Reading the interface between a minibinder and a Spo0E-like protein

The target is a Spo0E-like sporulation regulatory protein from Hydrogenispora ethanolica: MDKKSLQSFLLYHILHSKLQETMSQIAEKNESTLKQQIAASRARLQCLWNLHGHTNPVVLAASIELDELLNRYHRQNKTQDLNLDSPD

The starting design is a minibinder of 88 residues: EEEEEEEEELIELLSKKDKKILKKFNKLLDKLVKLQQMEDDFTDEFYFDNYKESEEIRKKKLAIDKLEEAADKIIQKIEALMDDVKDN

The predicted pose of the binder on its target:
């Protein structure tokens, strides 16, 4: 058996294992953090909507912020759907 | 636990050249984790610090976008390094 082939396979295995571990940790933290941020943003949007009405610029700005959080969540998670009520 | 002990044993088997490659790879992973932490810190300021001016919101969105672009570039470098190891 070729020692060079064994060493290349060994290195690749180690790199792949480290990458998988790191990406798993990032994804776990990101999903938890991002879900909390989305929930807070939805609550804030609802509160502003109730206080000012849907045409107020403050409500529009809050809506844009929520959309960006949802876009980040979709991009990072690669999960197909979040089952959002309001498509864009 | 068992995978962690096996990985350390496997790392000890690497050549000096391959250990240098592993060190470069770990530096890329560290950069990726640091960029993710910076993005989380900016996102927390953005969505838990209500009553921001529109210009401030736009600047923070731009900063978050730039951090995501930087992370994408690091991922591309990681993938290229793994492809080089796999092919050789």
């Amino acid at each position: 058996m070729d020692k060079k082939s064994l060493q290349s396979f060994l290195l690749y295995h180690i790199l792949h294992s480290k990458l998988q571990e790191t990406m798993s940790q990032i994804a776990e933290k990101n999903e938890s953090t991002l879900k909390q941020q989305i929930a807070a943003s939805r609550a804030r949007l609802q509160c502003l909507w109730n206080l000012h009405g849907h045409t107020n610029p403050v409500v529009l700005a809050a809506s844009i912020e929520l959309d960006e959080l949802l876009n980040r969540y979709h991009r990072q998670n690669k999960t197909q759907d979040l089952n959002l009520d309001s498509p864009d | 636990e068992e995978e962690e002990e096996e990985e350390e044993e496997l790392i000890e088997l690497l050549s000096k050249k391959d250990k240098k490659i592993l060190k470069k790879f770990n530096k890329l992973l560290d950069k990726l984790v640091k960029l993710q932490q910076m993005e989380d810190d900016f996102t927390d300021e953005f969505y838990f610090d209500n009553y921001k001016e529109s210009e401030e919101i736009r600047k923070k969105k731009l900063a978050i976008d730039k951090l995501e672009e930087a992370a994408d570039k690091i991922i591309q470098k990681i993938e290229a390094l793994m492809d080089d190891v796999k092919d050789n």

The site runs along a helical face of the target, from nonpolar Leu10, Leu11, Ile14 and Leu15, past Lys18 and Ile26, to polar Asn30 and Gln37. The starting design also reaches target Glu65, Leu69 and Arg72. Every structure and outcome here is a computed prediction, untested by experiment. Each candidate is built on the current lead, the best design so far, and compared with it.

Binder Tyr47 rests against target Leu69. Would you expect tyrosine 47 to alanine to destabilise the complex? No, predicted stability stays about the same. The alanine makes no lasting contact, so the ring seems dispensable here. The starting design remains the lead.

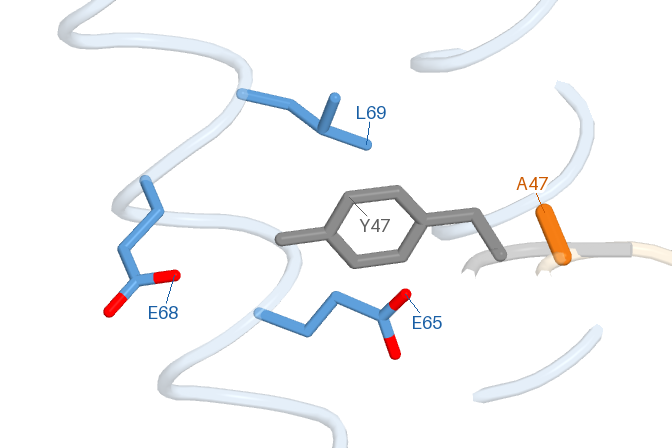
Tyrosine 47 to alanine near target Glu65, Glu68 and Leu69, with the old side chain gray, the new one orange and the target's residues blue. Only one of the repeated predictions is pictured each time, with dashes for its possible hydrogen bonds; the text goes by what most predictions agree on, which may be fewer bonds.

Binder Ile11 touches target Ile14, and binder Val85 meets target Leu11, Tyr12 and Leu15. Is isoleucine 11 to tryptophan, with valine 85 to leucine, neutral for binding? No, it is predicted to be severely detrimental, and the binder cannot be placed reliably. Either larger side chain might crowd this nonpolar patch.

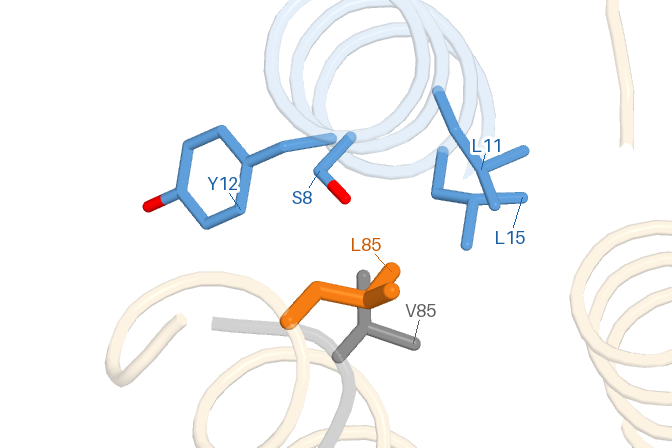
Valine 85 to leucine beside target Leu11, Tyr12 and Leu15.

Binder Val33 only grazes target Thr22 and Ile26. Does valine 33 to isoleucine weaken binding? No, predicted binding looks unaffected, and the lead stands. The added carbon reaches target Thr22, apparently too small a gain to matter.

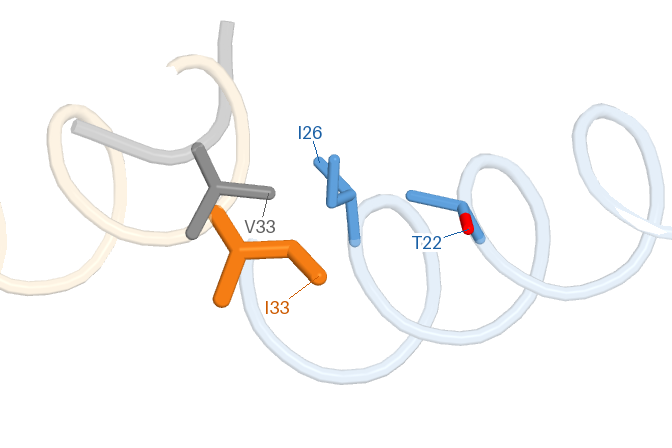
Valine 33 to isoleucine near target Thr22 and Ile26.

Binder Leu29 lies against target Lys18 and Thr22, while binder Asp40 forms a salt bridge with target Lys29. Does leucine 29 to tyrosine, with aspartate 40 to threonine, tighten or loosen the modelled complex? It loosens it greatly, leaving no dependable arrangement. The bulky ring may not fit, though the change at 40 could also contribute.

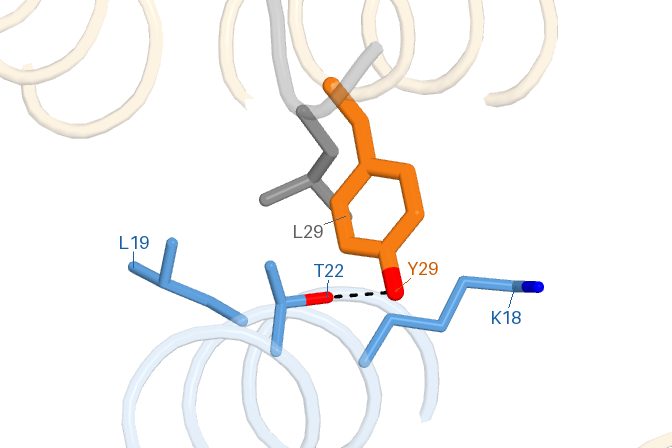
Leucine 29 to tyrosine beside target Lys18, Leu19 and Thr22.

Binder Ile57 just brushes target Glu65. After isoleucine 57 to glutamine, does predicted binding go down? No, it stays level, and the lead is unchanged. The glutamine hydrogen-bonds to that glutamate, but an exposed bond may offer little over bonding to water.

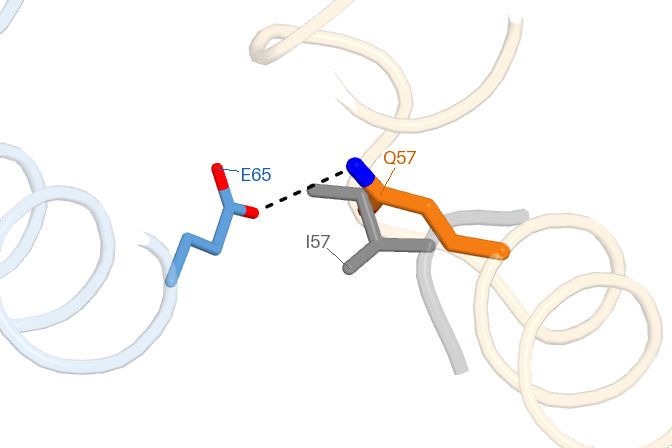
Isoleucine 57 to glutamine near target Glu65.

Binder Phe25 sits against target Leu15. For phenylalanine 25 to isoleucine, which way does predicted binding move? Plainly downward, and the binder's placement becomes uncertain. Both residues are hydrophobic, so the ring's reach and flat shape probably matter.

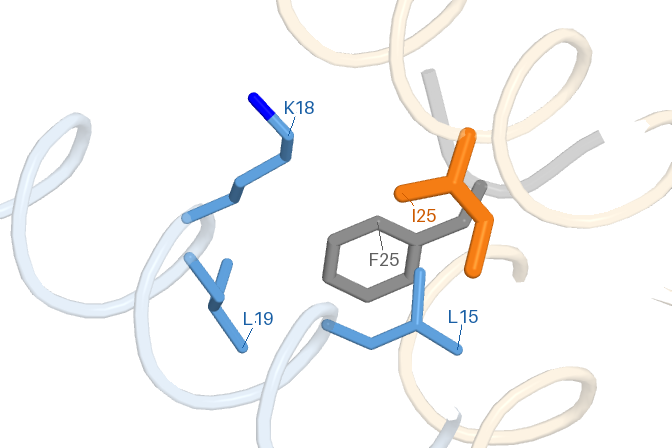
Phenylalanine 25 to isoleucine beside target Leu15, Lys18 and Leu19.

Return to binder Ile11, against target Ile14. Would you expect isoleucine 11 to methionine to destabilise the complex? No, stability likely stays the same, and the lead holds. Methionine keeps no regular contact, while binder Glu7 is no longer near the like charge of target Glu21. These effects may cancel, or both may be minor.

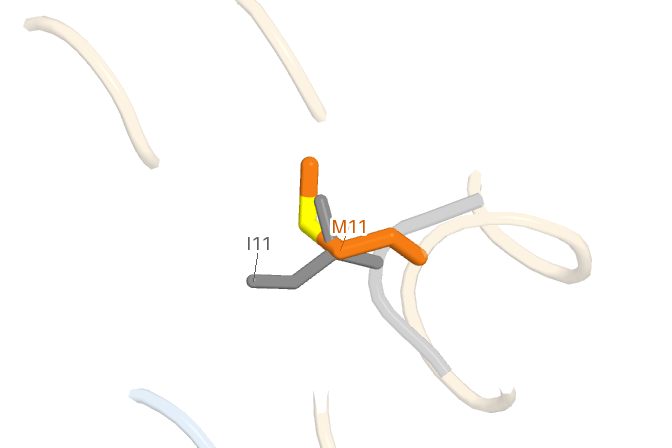
Isoleucine 11 to methionine, with the old binder laid onto the new pose and no target residue close enough to draw.

Binder Glu39 forms a salt bridge with target Arg72. Is glutamate 39 to aspartate neutral for binding? Yes, the prediction is neutral, so it is not kept. The shorter acid still pairs with the arginine, which probably explains the tolerance.

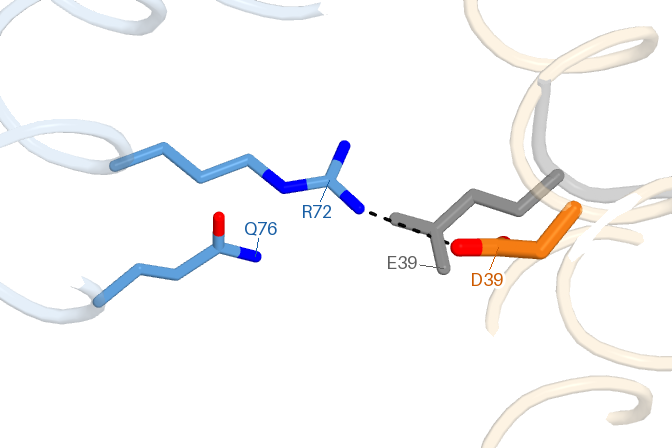
Glutamate 39 to aspartate near target Arg72 and Gln76.

Binder Gln36 touches target Ile26 and Asn30, hydrogen-bonding to the latter. Does glutamine 36 to asparagine weaken binding? No, it is predicted to strengthen it, and this candidate becomes the current lead. Asparagine keeps the hydrogen bond and the Ile26 contact. Elsewhere, binder Leu29 gains target Leu19, binder Tyr51 meets target Cys47, and binder Thr43 now hydrogen-bonds to target Gln37. The shorter amide may let the helices settle together better.

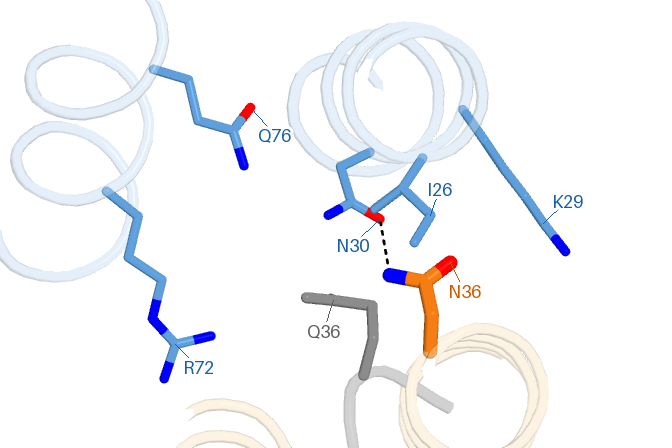
Glutamine 36 to asparagine among target Ile26, Lys29 and Asn30.

In this lead, binder Glu39 scarcely reaches target Arg72, while binder Met82 nestles among target Tyr12, Leu15 and His16. Does glutamate 39 to glutamine, with methionine 82 to tryptophan, tighten or loosen the modelled complex? It loosens it sharply, and no trustworthy placement emerges. A rigid ring replacing flexible methionine is a plausible cause, but the pair is not separated.

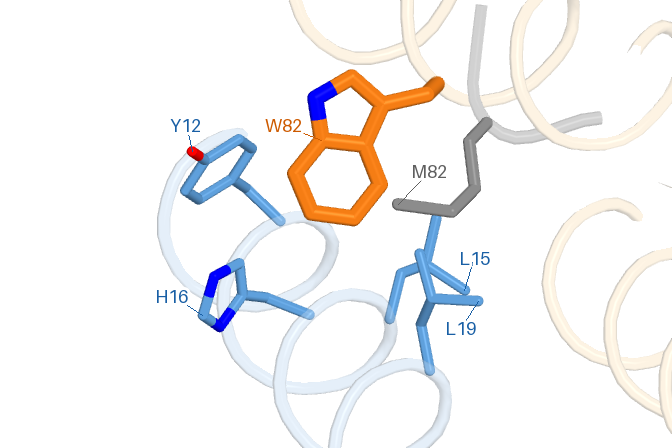
Methionine 82 to tryptophan among target Tyr12, Leu15, His16 and Leu19.

Binder Asp18 touches target Leu11, and binder Asp40 pairs with target Lys29. After aspartate 18 to asparagine and aspartate 40 to asparagine, does predicted binding go down? No, it goes up, and both are carried forward. Binder Asn18 keeps its contact and hydrogen-bonds to target Gln7, as do binder Ser15 and the backbone of binder Leu13. Binder Asn40 trades the salt bridge for a hydrogen bond to target Asn30 and contact with target Thr33. Although binder Tyr51 and Val85 lose some packing, amides seem to suit these uncharged partners. Neither substitution can claim the credit alone.

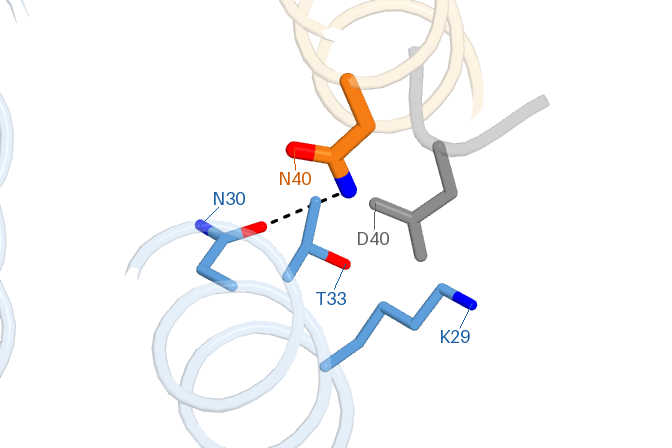
Aspartate 40 to asparagine beside target Lys29, Asn30 and Thr33.

Binder Tyr47 now leans on target Gln37 and Glu65. For tyrosine 47 to glutamine, which way does predicted binding move? Neither way, and the lead stays. Glutamine finds no stable partner, again suggesting that the ring adds little.

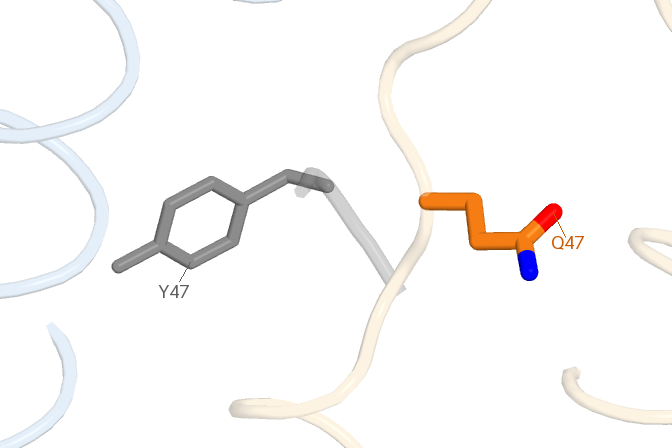
Tyrosine 47 to glutamine, with the old binder laid onto the new pose and no target residue near enough to show.

Binder Glu3 has no persistent contact, and binder Asp44 hydrogen-bonds to target Gln37. Would you expect glutamate 3 to serine, with aspartate 44 to leucine, to destabilise the complex? No, the complex is likely stabilised, giving a new lead. Binder Ser3 also stays clear of the target, while binder Leu44 settles against target Thr33 and Gln36, and binder Thr43 loses its hydrogen bond. Covering the carbon atoms of polar side chains may be what helps, though the serine's share is unknown.

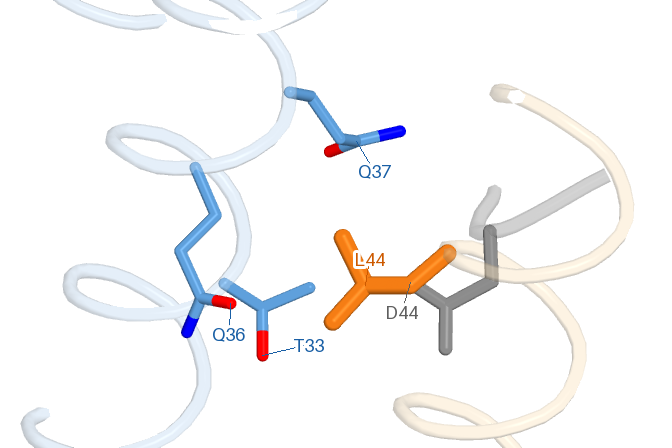
Aspartate 44 to leucine beside target Thr33, Gln36 and Gln37.

By now binder Tyr47 touches target Gln37, Ala40, Ser41, Glu65 and Leu69, hydrogen-bonding to Ser41 and Glu65. Is tyrosine 47 to alanine neutral here? No, it is predicted to be beneficial, and it joins the lead. Alanine touches only target Gln37, while binder Thr43 gains target Thr33. Lost contacts do not explain a gain; perhaps, in this altered setting, the ring holds the helix slightly away. The same substitution was neutral earlier, so context matters.

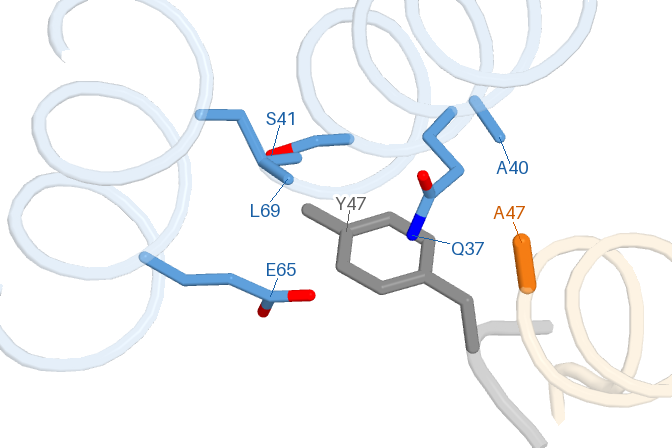
Tyrosine 47 to alanine among target Gln37, Ala40, Ser41, Glu65 and Leu69.

Binder Asn26 meets target Lys18, and binder Phe48 covers target Ala40. Does asparagine 26 to serine, with phenylalanine 48 to tyrosine, weaken binding? No, predicted binding looks unaffected, and neither is kept. Serine hardly reaches the lysine, tyrosine still covers the alanine, and binder Lys52 gains a salt bridge with target Glu65. Small losses and gains may balance.

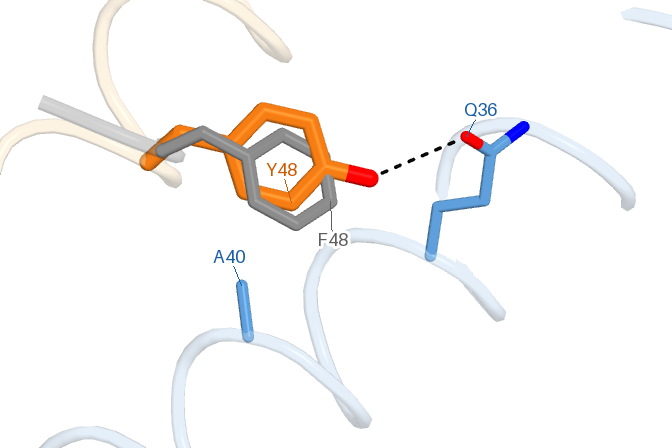
Phenylalanine 48 to tyrosine near target Gln36 and Ala40.

Binder Ser15 hydrogen-bonds to target Gln7, and binder Leu29 touches target Lys18, Leu19 and Thr22. Does serine 15 to alanine, with leucine 29 to valine, tighten or loosen the modelled complex? It loosens it drastically, with no convincing placement. Alanine lacks the hydroxyl and valine has less reach, so either could be responsible.

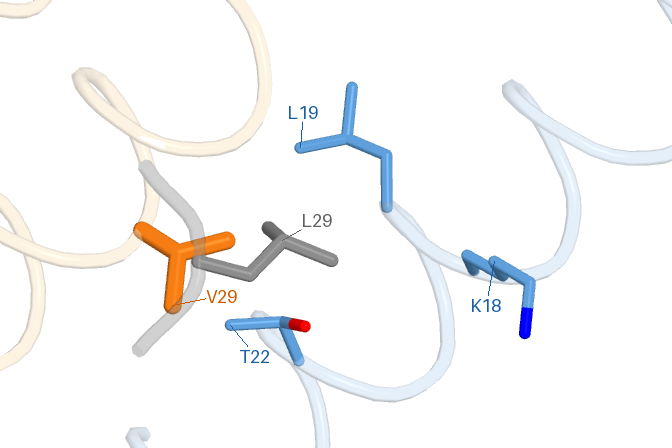
Leucine 29 to valine beside target Lys18, Leu19 and Thr22.

Binder Thr43 lies against target Thr33 and Gln37. After threonine 43 to isoleucine, does predicted binding go down? No, it stays level, and the lead stands. Isoleucine keeps both contacts, suggesting that the hydroxyl is unnecessary here.

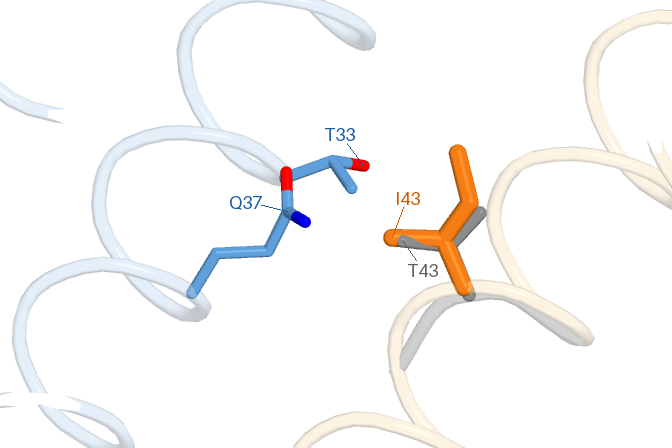
Threonine 43 to isoleucine beside target Thr33 and Gln37.

Binder Asn36 touches target Ile26 and hydrogen-bonds to target Asn30, while binder Leu44 covers target Thr33 and Gln36. For asparagine 36 to isoleucine, with leucine 44 to threonine, which way does predicted binding move? Steeply downward. Isoleucine keeps the packing but cannot make the hydrogen bond, threonine only skims the target, and binder Leu29 and Thr43 lose contacts too. Both substitutions probably contribute, though neither is tested alone.

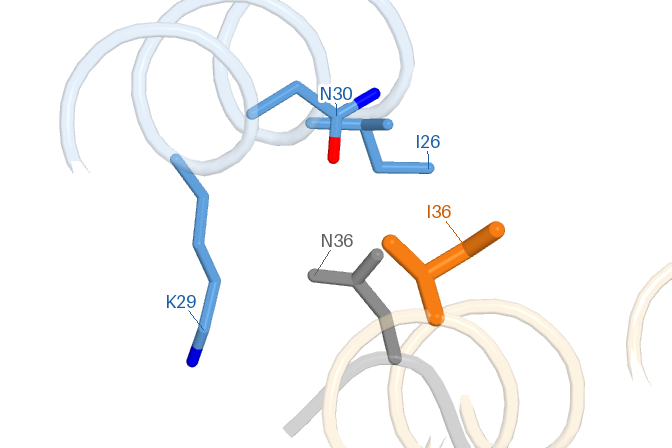
Asparagine 36 to isoleucine among target Ile26, Lys29 and Asn30.

The best design overall carries Ser3, Asn18, Asn36, Asn40, Leu44 and Ala47. It is predicted to bind far better than the start, with a confidently modelled interface: EESEEEEEELIELLSKKNKKILKKFNKLLDKLVKLNQMENDFTLEFAFDNYKESEEIRKKKLAIDKLEEAADKIIQKIEALMDDVKDN

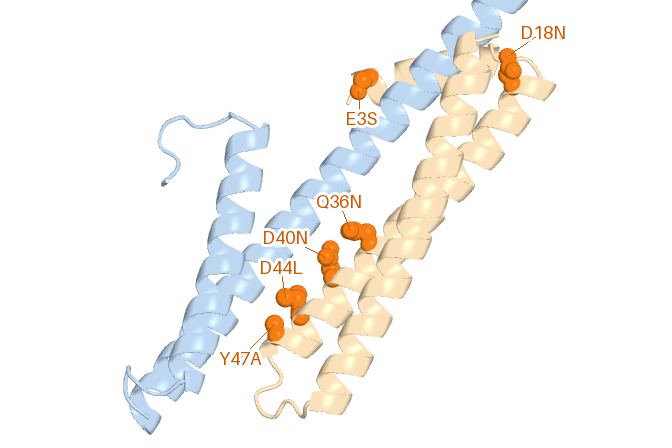
The whole final complex, with the target pale blue, the binder pale orange and side chains that differ from the start as orange spheres.

So what does this target want? The predictions favor well-fitted hydrophobic side chains along its stretch from Leu10 to Thr22: binder Phe25 most clearly, with Leu29, Met82 and Val85 supported only by paired changes. They favor uncharged hydrogen-bonding groups, binder Ser15 and Asn18 facing target Gln7, and binder Asn36 and Asn40 facing target Asn30. Further along, they favor leucine at binder position 44 over target Thr33 and Gln36, together with a small residue at 47.

They argue against swapping the ring at binder position 25 for isoleucine, and suggest caution over resizing 29, adding bulk at 82 or 85, or removing the amide at 36. The single changes tried at binder positions 33, 39, 43 and 57 bring no predicted gain, so an extra contact is not by itself an improvement.